# Minibinder designs against ATP synthase subunit delta

The target was ATP synthase subunit delta from Tissierellia.

Target sequence: MARIGLTYAESLFLLSEEKKETEKVFENFKSFIKTMKETEDIRKFLYSPIFSKDDKKDLIEKILKDESVTFKNFIKVIIDKGRERYLDESFGEFKKLYLEKSKKVTASVETAFDLTDDQVAKIKQFIFNKTGKEAIVEQKINKNLIMGVRIFVLGQEIDLSLKGSFDRLEQNLKNRIEVSG

Starting binder: MSIEEELEEIMPPALARELLRAMRDLSEEEEREFVDYLRRRLRRSGNRSPMFYKALLAAFLIYLERR

Structure prediction before any mutation:
């Protein structure tokens, strides 16, 4: 099962690189997965063995009309092979390939409070200095954190020493709480 | 308010025109029903991509065929 999703992801990635549209295909794939999750009737239609492959491909043509032909044809191949259930895995594997090739990493940043744009920029610079890669910051608010920032990149927790920045952040948040009360 | 004006409140005008062309065989009543369906789904989702709107129209057309 993991091999099938990886195989499709690798094939799509190589073709996307050949056509020089890998970023476009990544965005199309990401949007498609999100759309299928949010339109359950369409998802059920695509996964049902009752409907013909031609009907499913007609639907895909309408939904993906203006998207990458490479990505649209990939989904049609998935339908022809009856491999729709591997699409989530294929996206995960494609994303890994895309991030590695583009010199990007996903950085999960957990804080008790929203980070400012300047603080996000500093985190990105730190990660770039450490990894040589551009960070895509995904911030999560975790109110169980007492004045801390947790950063996870490449499966590791990174201790970001921002003493001056954290002190200023702490004070700004305390001031905001006192003013809003 | 016209169907086109209602769609333009929630999507770019070019997309609204594209969807209206895809709905050309629907009655005005069916078009209104789609707009109501669309507004209900947009309250439950932050997704505003053209792909999502096209998926919602496709789902609505399947629903119409089955009733």
């Amino acid at each position: 099962m993991a091999r099938i999703g990886l195989t499709y992801a690798e094939s799509l990635f190589l073709l996307s690189e050949e056509k020089k549209e890998t970023e476009k295909v990544f965005e199309n794939f990401k949007s498609f997965i999100k759309t299928m999750k949010e339109t359950e009737d369409i998802r059920k239609f695509l996964y049902s063995p009752i409907f013909s492959k031609d009907d499913k491909k007609d639907l895909i043509e309408k939904i993906l009309k203006d998207e990458s032909v490479t990505f649209k044809n990939f989904i049609k191949v998935i339908i022809d092979k009856g491999r729709e259930r591997y699409l989530d895995e294929s996206f995960g594997e494609f994303k890994k390939l895309y991030l590695e090739k583009s010199k990007k990493v996903t950085a999960s940043v957990e804080t008790a409070f929203d980070l400012t744009d300047d603080q996000v920029a500093k985190i990105k610079q730190f990660i770039f200095n450490k990894t040589g890669k551009e960070a895509i910051v995904e911030q999560k608010i975790n109110k169980n954190l007492i004045m801390g920032v947790r950063i996870f990149v490449l499966g590791q927790e990174i201790d970001l020493s921002l003493k001056g920045s954290f002190d200023r952040l702490e004070q700004n948040l305390k001031n905001r709480i006192e003013v809003s009360g | 308010m016209s169907i086109e004006e209602e769609l333009e409140e929630i999507m770019p005008p070019a997309l609204a025109r594209e969807l209206l062309r895809a709905m050309r065989d629907l009655s005005e009543e069916e078009e209104r029903e789609f707009v109501d369906y669309l507004r209900r789904r947009l309250r439950r989702s932050g997704n505003r991509s053209p792909m999502f709107y096209k998926a919602l129209l496709a789902a609505f057309l399947i629903y119409l065929e089955r009733r």

All structures described here, and all gains, losses or ties in binding, are computational estimates rather than measurements.

## The fourth helix and its neighbor at position 18

The first design made the change K54R in the binder's fourth helix, where K54 lay against target I63 and formed a salt bridge with D66. Predicted binding improved, and this became the working design. R54 kept both contacts and also reached target K65, probably helped by arginine's longer, broader side chain. Elsewhere, binder M51 met target T35, and binder E18 was no longer close to the like charge of target D66.

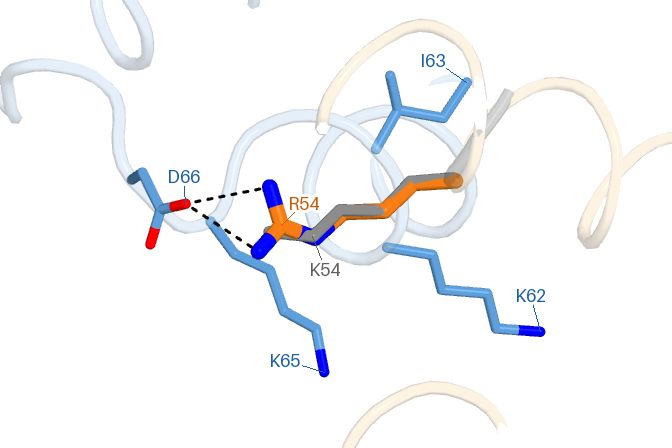
K54R near target I63, K65 and D66, with the old side chain gray, the new one orange and target residues blue. Here and below, any dashes link polar atoms that lie close in one sampled model; the discussion ignores those that don't recur across predictions.

F52V replaced a ring on the same helix that rested on target E38 and T39. The design was predicted to bind much more weakly. V52 touched only T35, and binder N47 lost its contact with target K34. Valine was probably too short to cover the same surface.

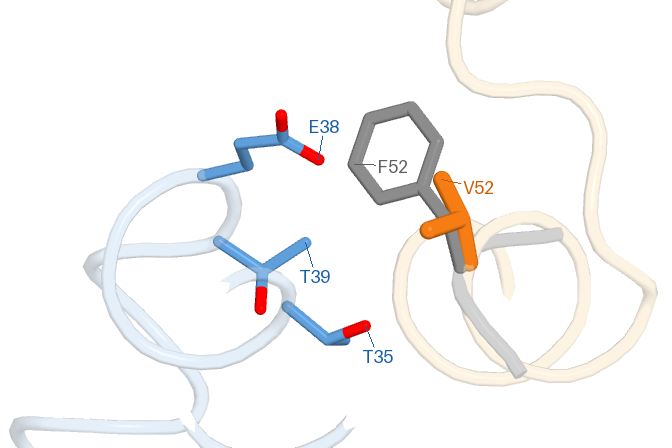
F52V beside target T35, E38 and T39.

In the binder's second helix, E18Q changed a glutamate that only grazed target K65. This was predicted to strengthen binding and was carried forward. Q18 settled against K65 and hydrogen-bonded to D66, while binder R54 added a hydrogen bond to the target's I63 backbone and a salt bridge with E67. A neutral amide can donate a hydrogen bond to an aspartate that glutamate would repel, which likely explains the gain.

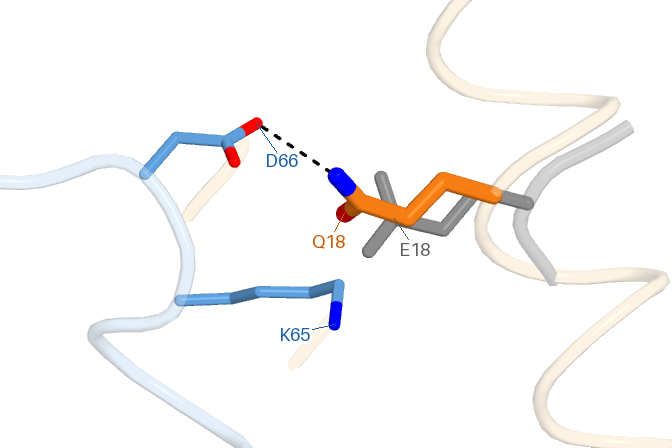
E18Q with target K65 and D66.

The next design paired Q18L with R54H, changing both binder residues that engaged target K65 and D66. It ranked far worse and yielded no reliable bound structure. Leucine cannot make the glutamine's hydrogen bond, and histidine is shorter than arginine and mostly uncharged, but the two effects could not be separated.

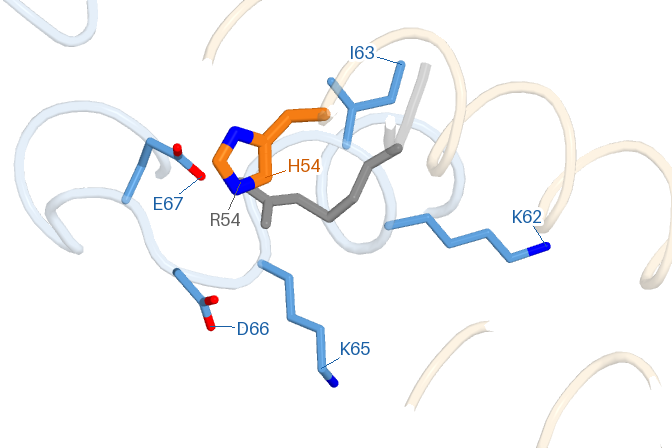
R54H, laid onto the earlier design's pose, near target I63, K65, D66 and E67.

R54Y alone replaced the arginine that contacted target I63 and K65 and formed salt bridges with D66 and E67. Predicted binding was sharply reduced. Y54 still lay against I63 and K65, but the salt bridges and backbone hydrogen bond disappeared, as did binder Q18's contacts. Packing alone apparently could not replace a positive charge beside this acidic loop.

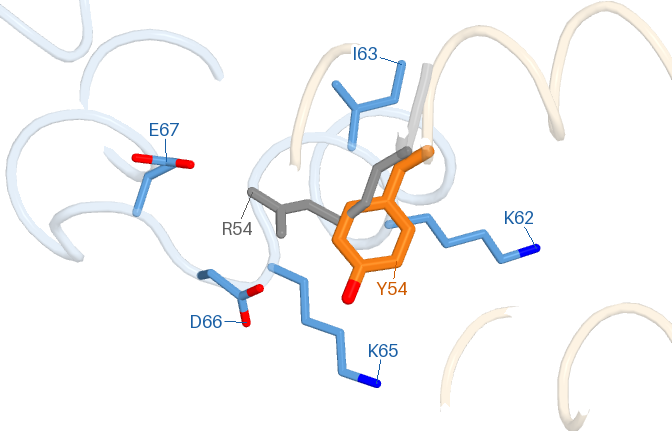
R54Y among target I63, K65, D66 and E67.

A58S and A59V came together, further along the fourth helix. A58 had brushed target I42, L59 and I63, and A59 had rested on I42. The pair was predicted to weaken binding. S58 remained a marginal contact, while V59 touched target D41 as well as I42. A branched, nonpolar group may sit poorly beside that aspartate, though either change could have been responsible.

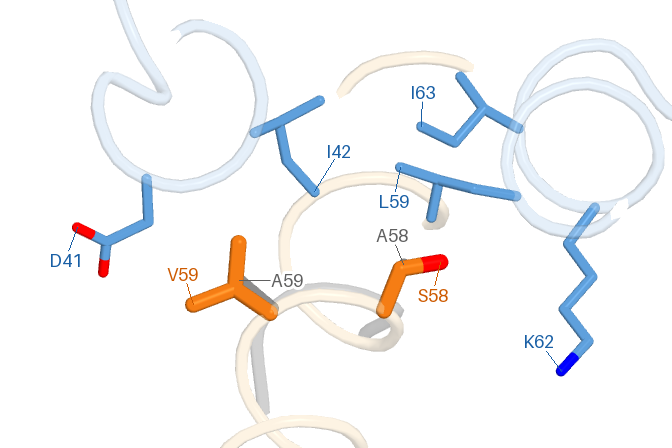
A58S and A59V facing target D41, I42, L59, K62 and I63.

Another design combined R54Y with A55K, replacing the salt-bridging arginine and an alanine that sat against target I63. It ranked far worse, with no dependable placement on the target. R54Y had already been costly alone, so this said little about lysine at position 55.

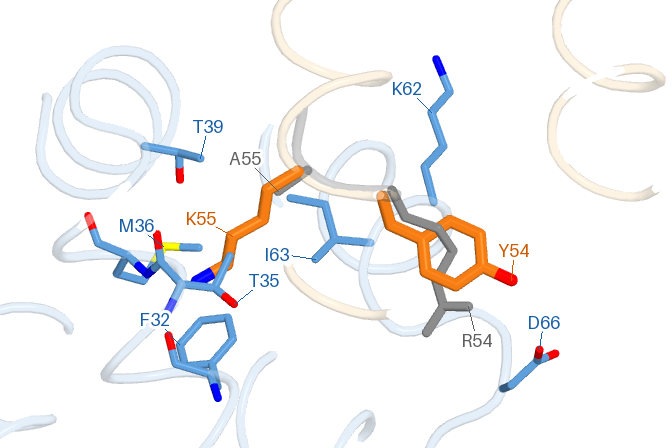
R54Y and A55K, laid onto the earlier design's pose, near target T35, T39, I63 and D66.

## The patch around target F32 and T35

S45A and M51R changed a binder loop serine that hydrogen-bonded to target E38 and a fourth-helix methionine nestled among target N28, S31, F32, T35, L64 and E67. Predicted binding fell steeply, and the model could not settle on a complex. Placing a charge against F32 and L64 was a plausible cause, but the loss of the serine hydroxyl may also have mattered.

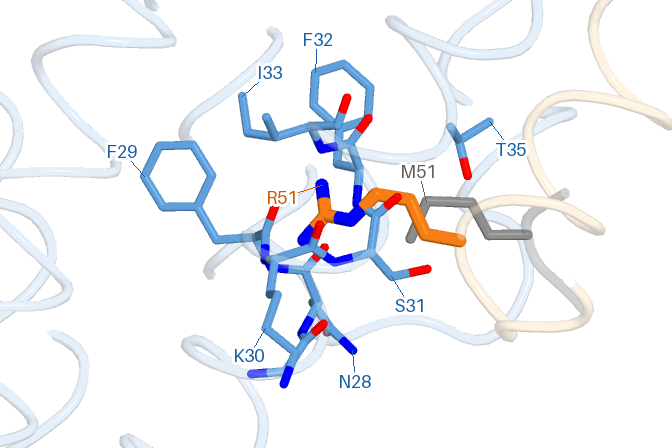
M51R, laid onto the earlier design's pose, near target N28, S31, F32 and T35.

A55V enlarged the binder alanine that touched target I63. This design was predicted to bind more weakly. V55 reached T35, T39 and I42 as well, but binder F52 lost target E38 and binder L56 lost target T39. The added bulk seemed to gain contacts at its neighbors' expense.

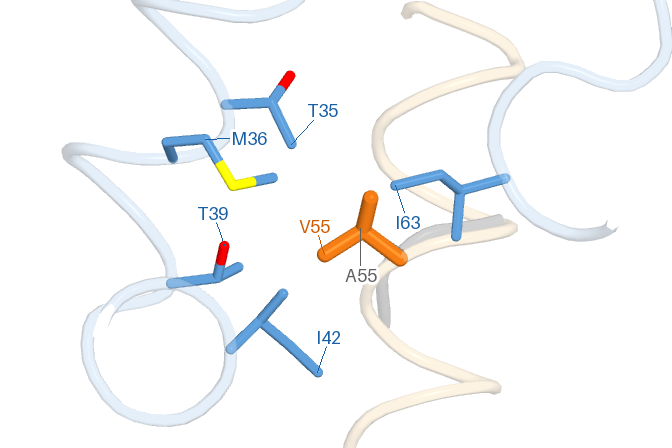
A55V surrounded by target T35, T39, I42 and I63.

M51Y put an aromatic ring in place of the methionine lodged by target F32 and L64. It was predicted to weaken binding greatly. No trustworthy pose emerged, so contacts could not explain the result, although a rigid ring with a polar tip may not have fitted the site.

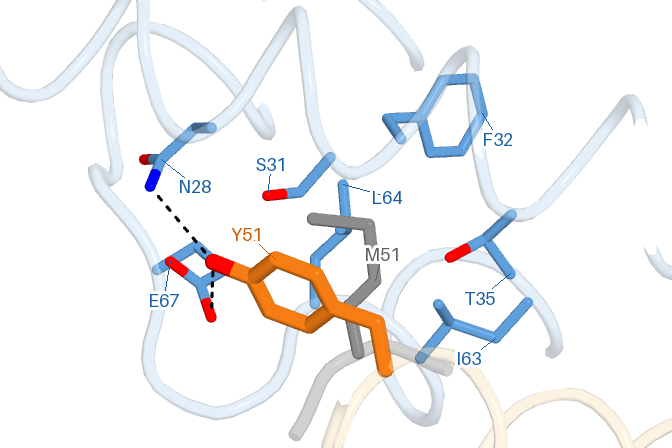
M51Y with target N28, F32, T35 and L64.

M51I and A59S then changed that same methionine and the binder alanine on target I42. The pair was predicted to bind more tightly and became the working design. I51 kept the methionine's contacts except S31, and S59 stayed on I42 while adding a hydrogen bond to target D41. Binder N47 and F52 both gained contact with target T35. Binder R54 lost its salt bridge with target D66 but hydrogen-bonded to the K65 backbone. A compact hydrophobic residue at 51 and a small hydroxyl at 59 both made chemical sense, but neither was tested alone.

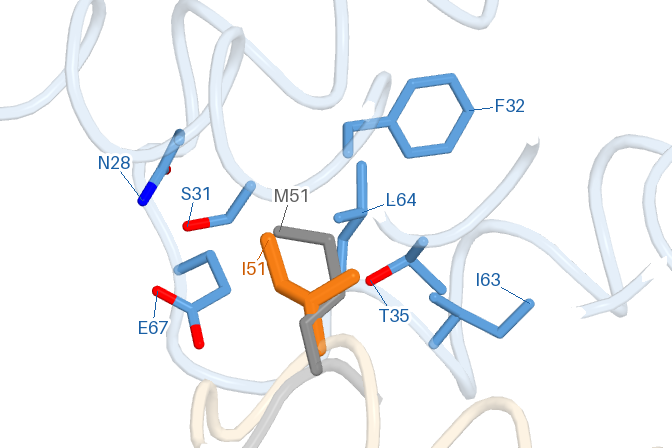
M51I with target N28, F32, T35, L64 and E67.

A55L placed a leucine where the binder's alanine still met target I63. Predicted binding was greatly reduced. L55 contacted target T35, I42, L59 and I63, yet binder S59 lost its hydrogen bond to D41. As with valine, a larger side chain probably disturbed the seating of the helix.

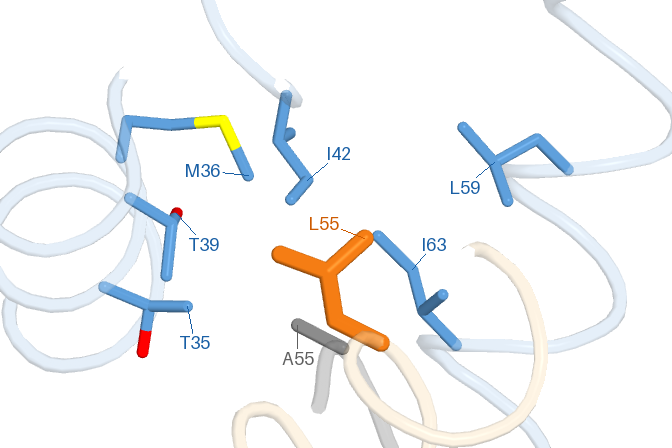
A55L among target T35, I42, L59 and I63.

## Contacts around target E38 and the acidic loop

R41E and L56M were made together. R41, in the binder's third helix, had hydrogen-bonded to the backbone of target E38, while L56, in the fourth, only skimmed target T39. The design ranked far worse. M56 lay against T39, but E41 found no stable partner and binder S59 lost its bond to target D41. Reversing a charge near an acidic surface was a likely cause, though it was not isolated.

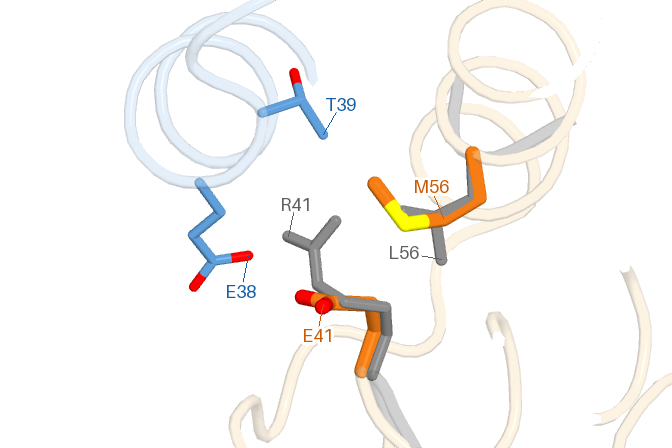
R41E and L56M near target E38 and T39.

N47D changed a binder loop asparagine that lay against target K34 and hydrogen-bonded to T35 and E38. This was predicted to weaken binding. D47 kept the K34 contact but lost both hydrogen bonds and brought a negative charge close to E38. Repulsion and the missing amide donor probably outweighed any attraction to the lysine.

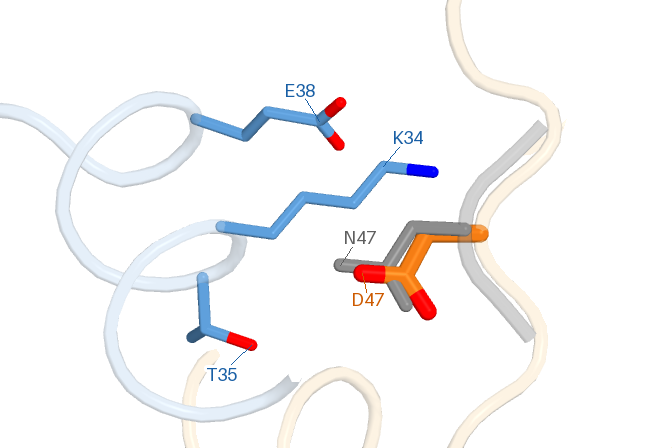
N47D beside target K34, T35 and E38.

S45A with R54A removed the binder's hydroxyl bond to target E38 along with the arginine's bonds to the target's I63 and K65 backbone and to E67. Predicted binding dropped sharply, and no credible bound arrangement was found. This agreed with the other replacements of R54, while the serine's own contribution remained unknown.

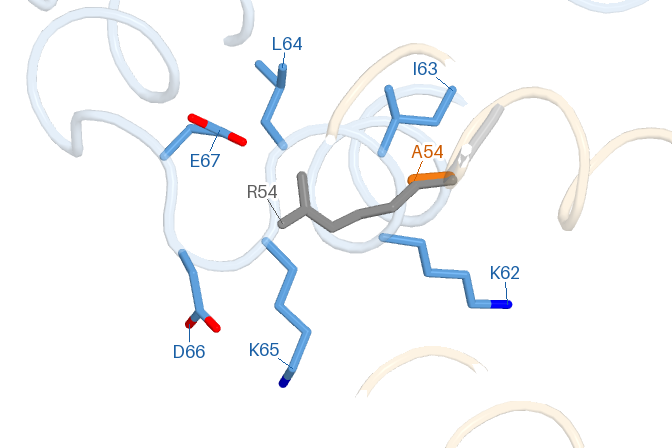
R54A, laid onto the earlier design's pose, near target I63, K65, D66 and E67.

## The resulting interface

The best design carried E18Q, M51I, K54R and A59S. It ranked far better than the start, and its interface was predicted with confidence.

Final binder: MSIEEELEEIMPPALARQLLRAMRDLSEEEEREFVDYLRRRLRRSGNRSPIFYRALLASFLIYLERR

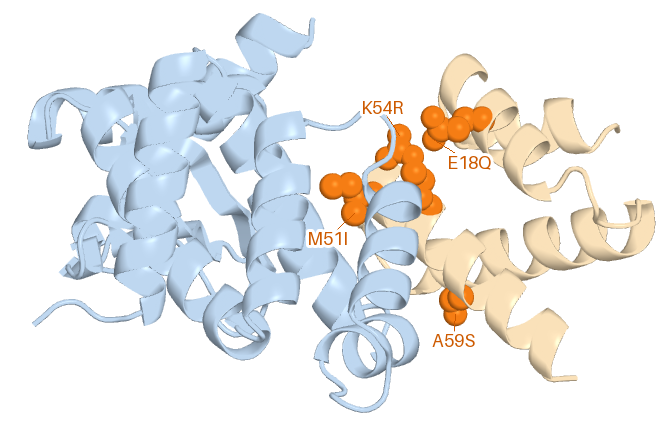
The whole final complex, with the target pale blue, the binder pale orange and side chains that differ from the start as orange spheres.

The predictions favored a binder whose fourth helix laid closely fitted nonpolar side chains on the target: isoleucine at 51 against F32 and L64, phenylalanine at 52 over T35 and T39, and alanine at 55 against I63. Around that core they favored hydrogen-bond donors facing the target's acidic residues, above all arginine at 54 and glutamine at 18 for the K65–E67 loop, and asparagine at 47 for E38. Serine at 59 by target D41, and binder R41 and S45 by target E38, belonged to the best design, though their evidence came only from paired changes. The predictions disfavored tyrosine at 51, shrinking 52 to valine, enlarging 55, removing the positive charge at 54, and placing acidic side chains near target E38 or D66.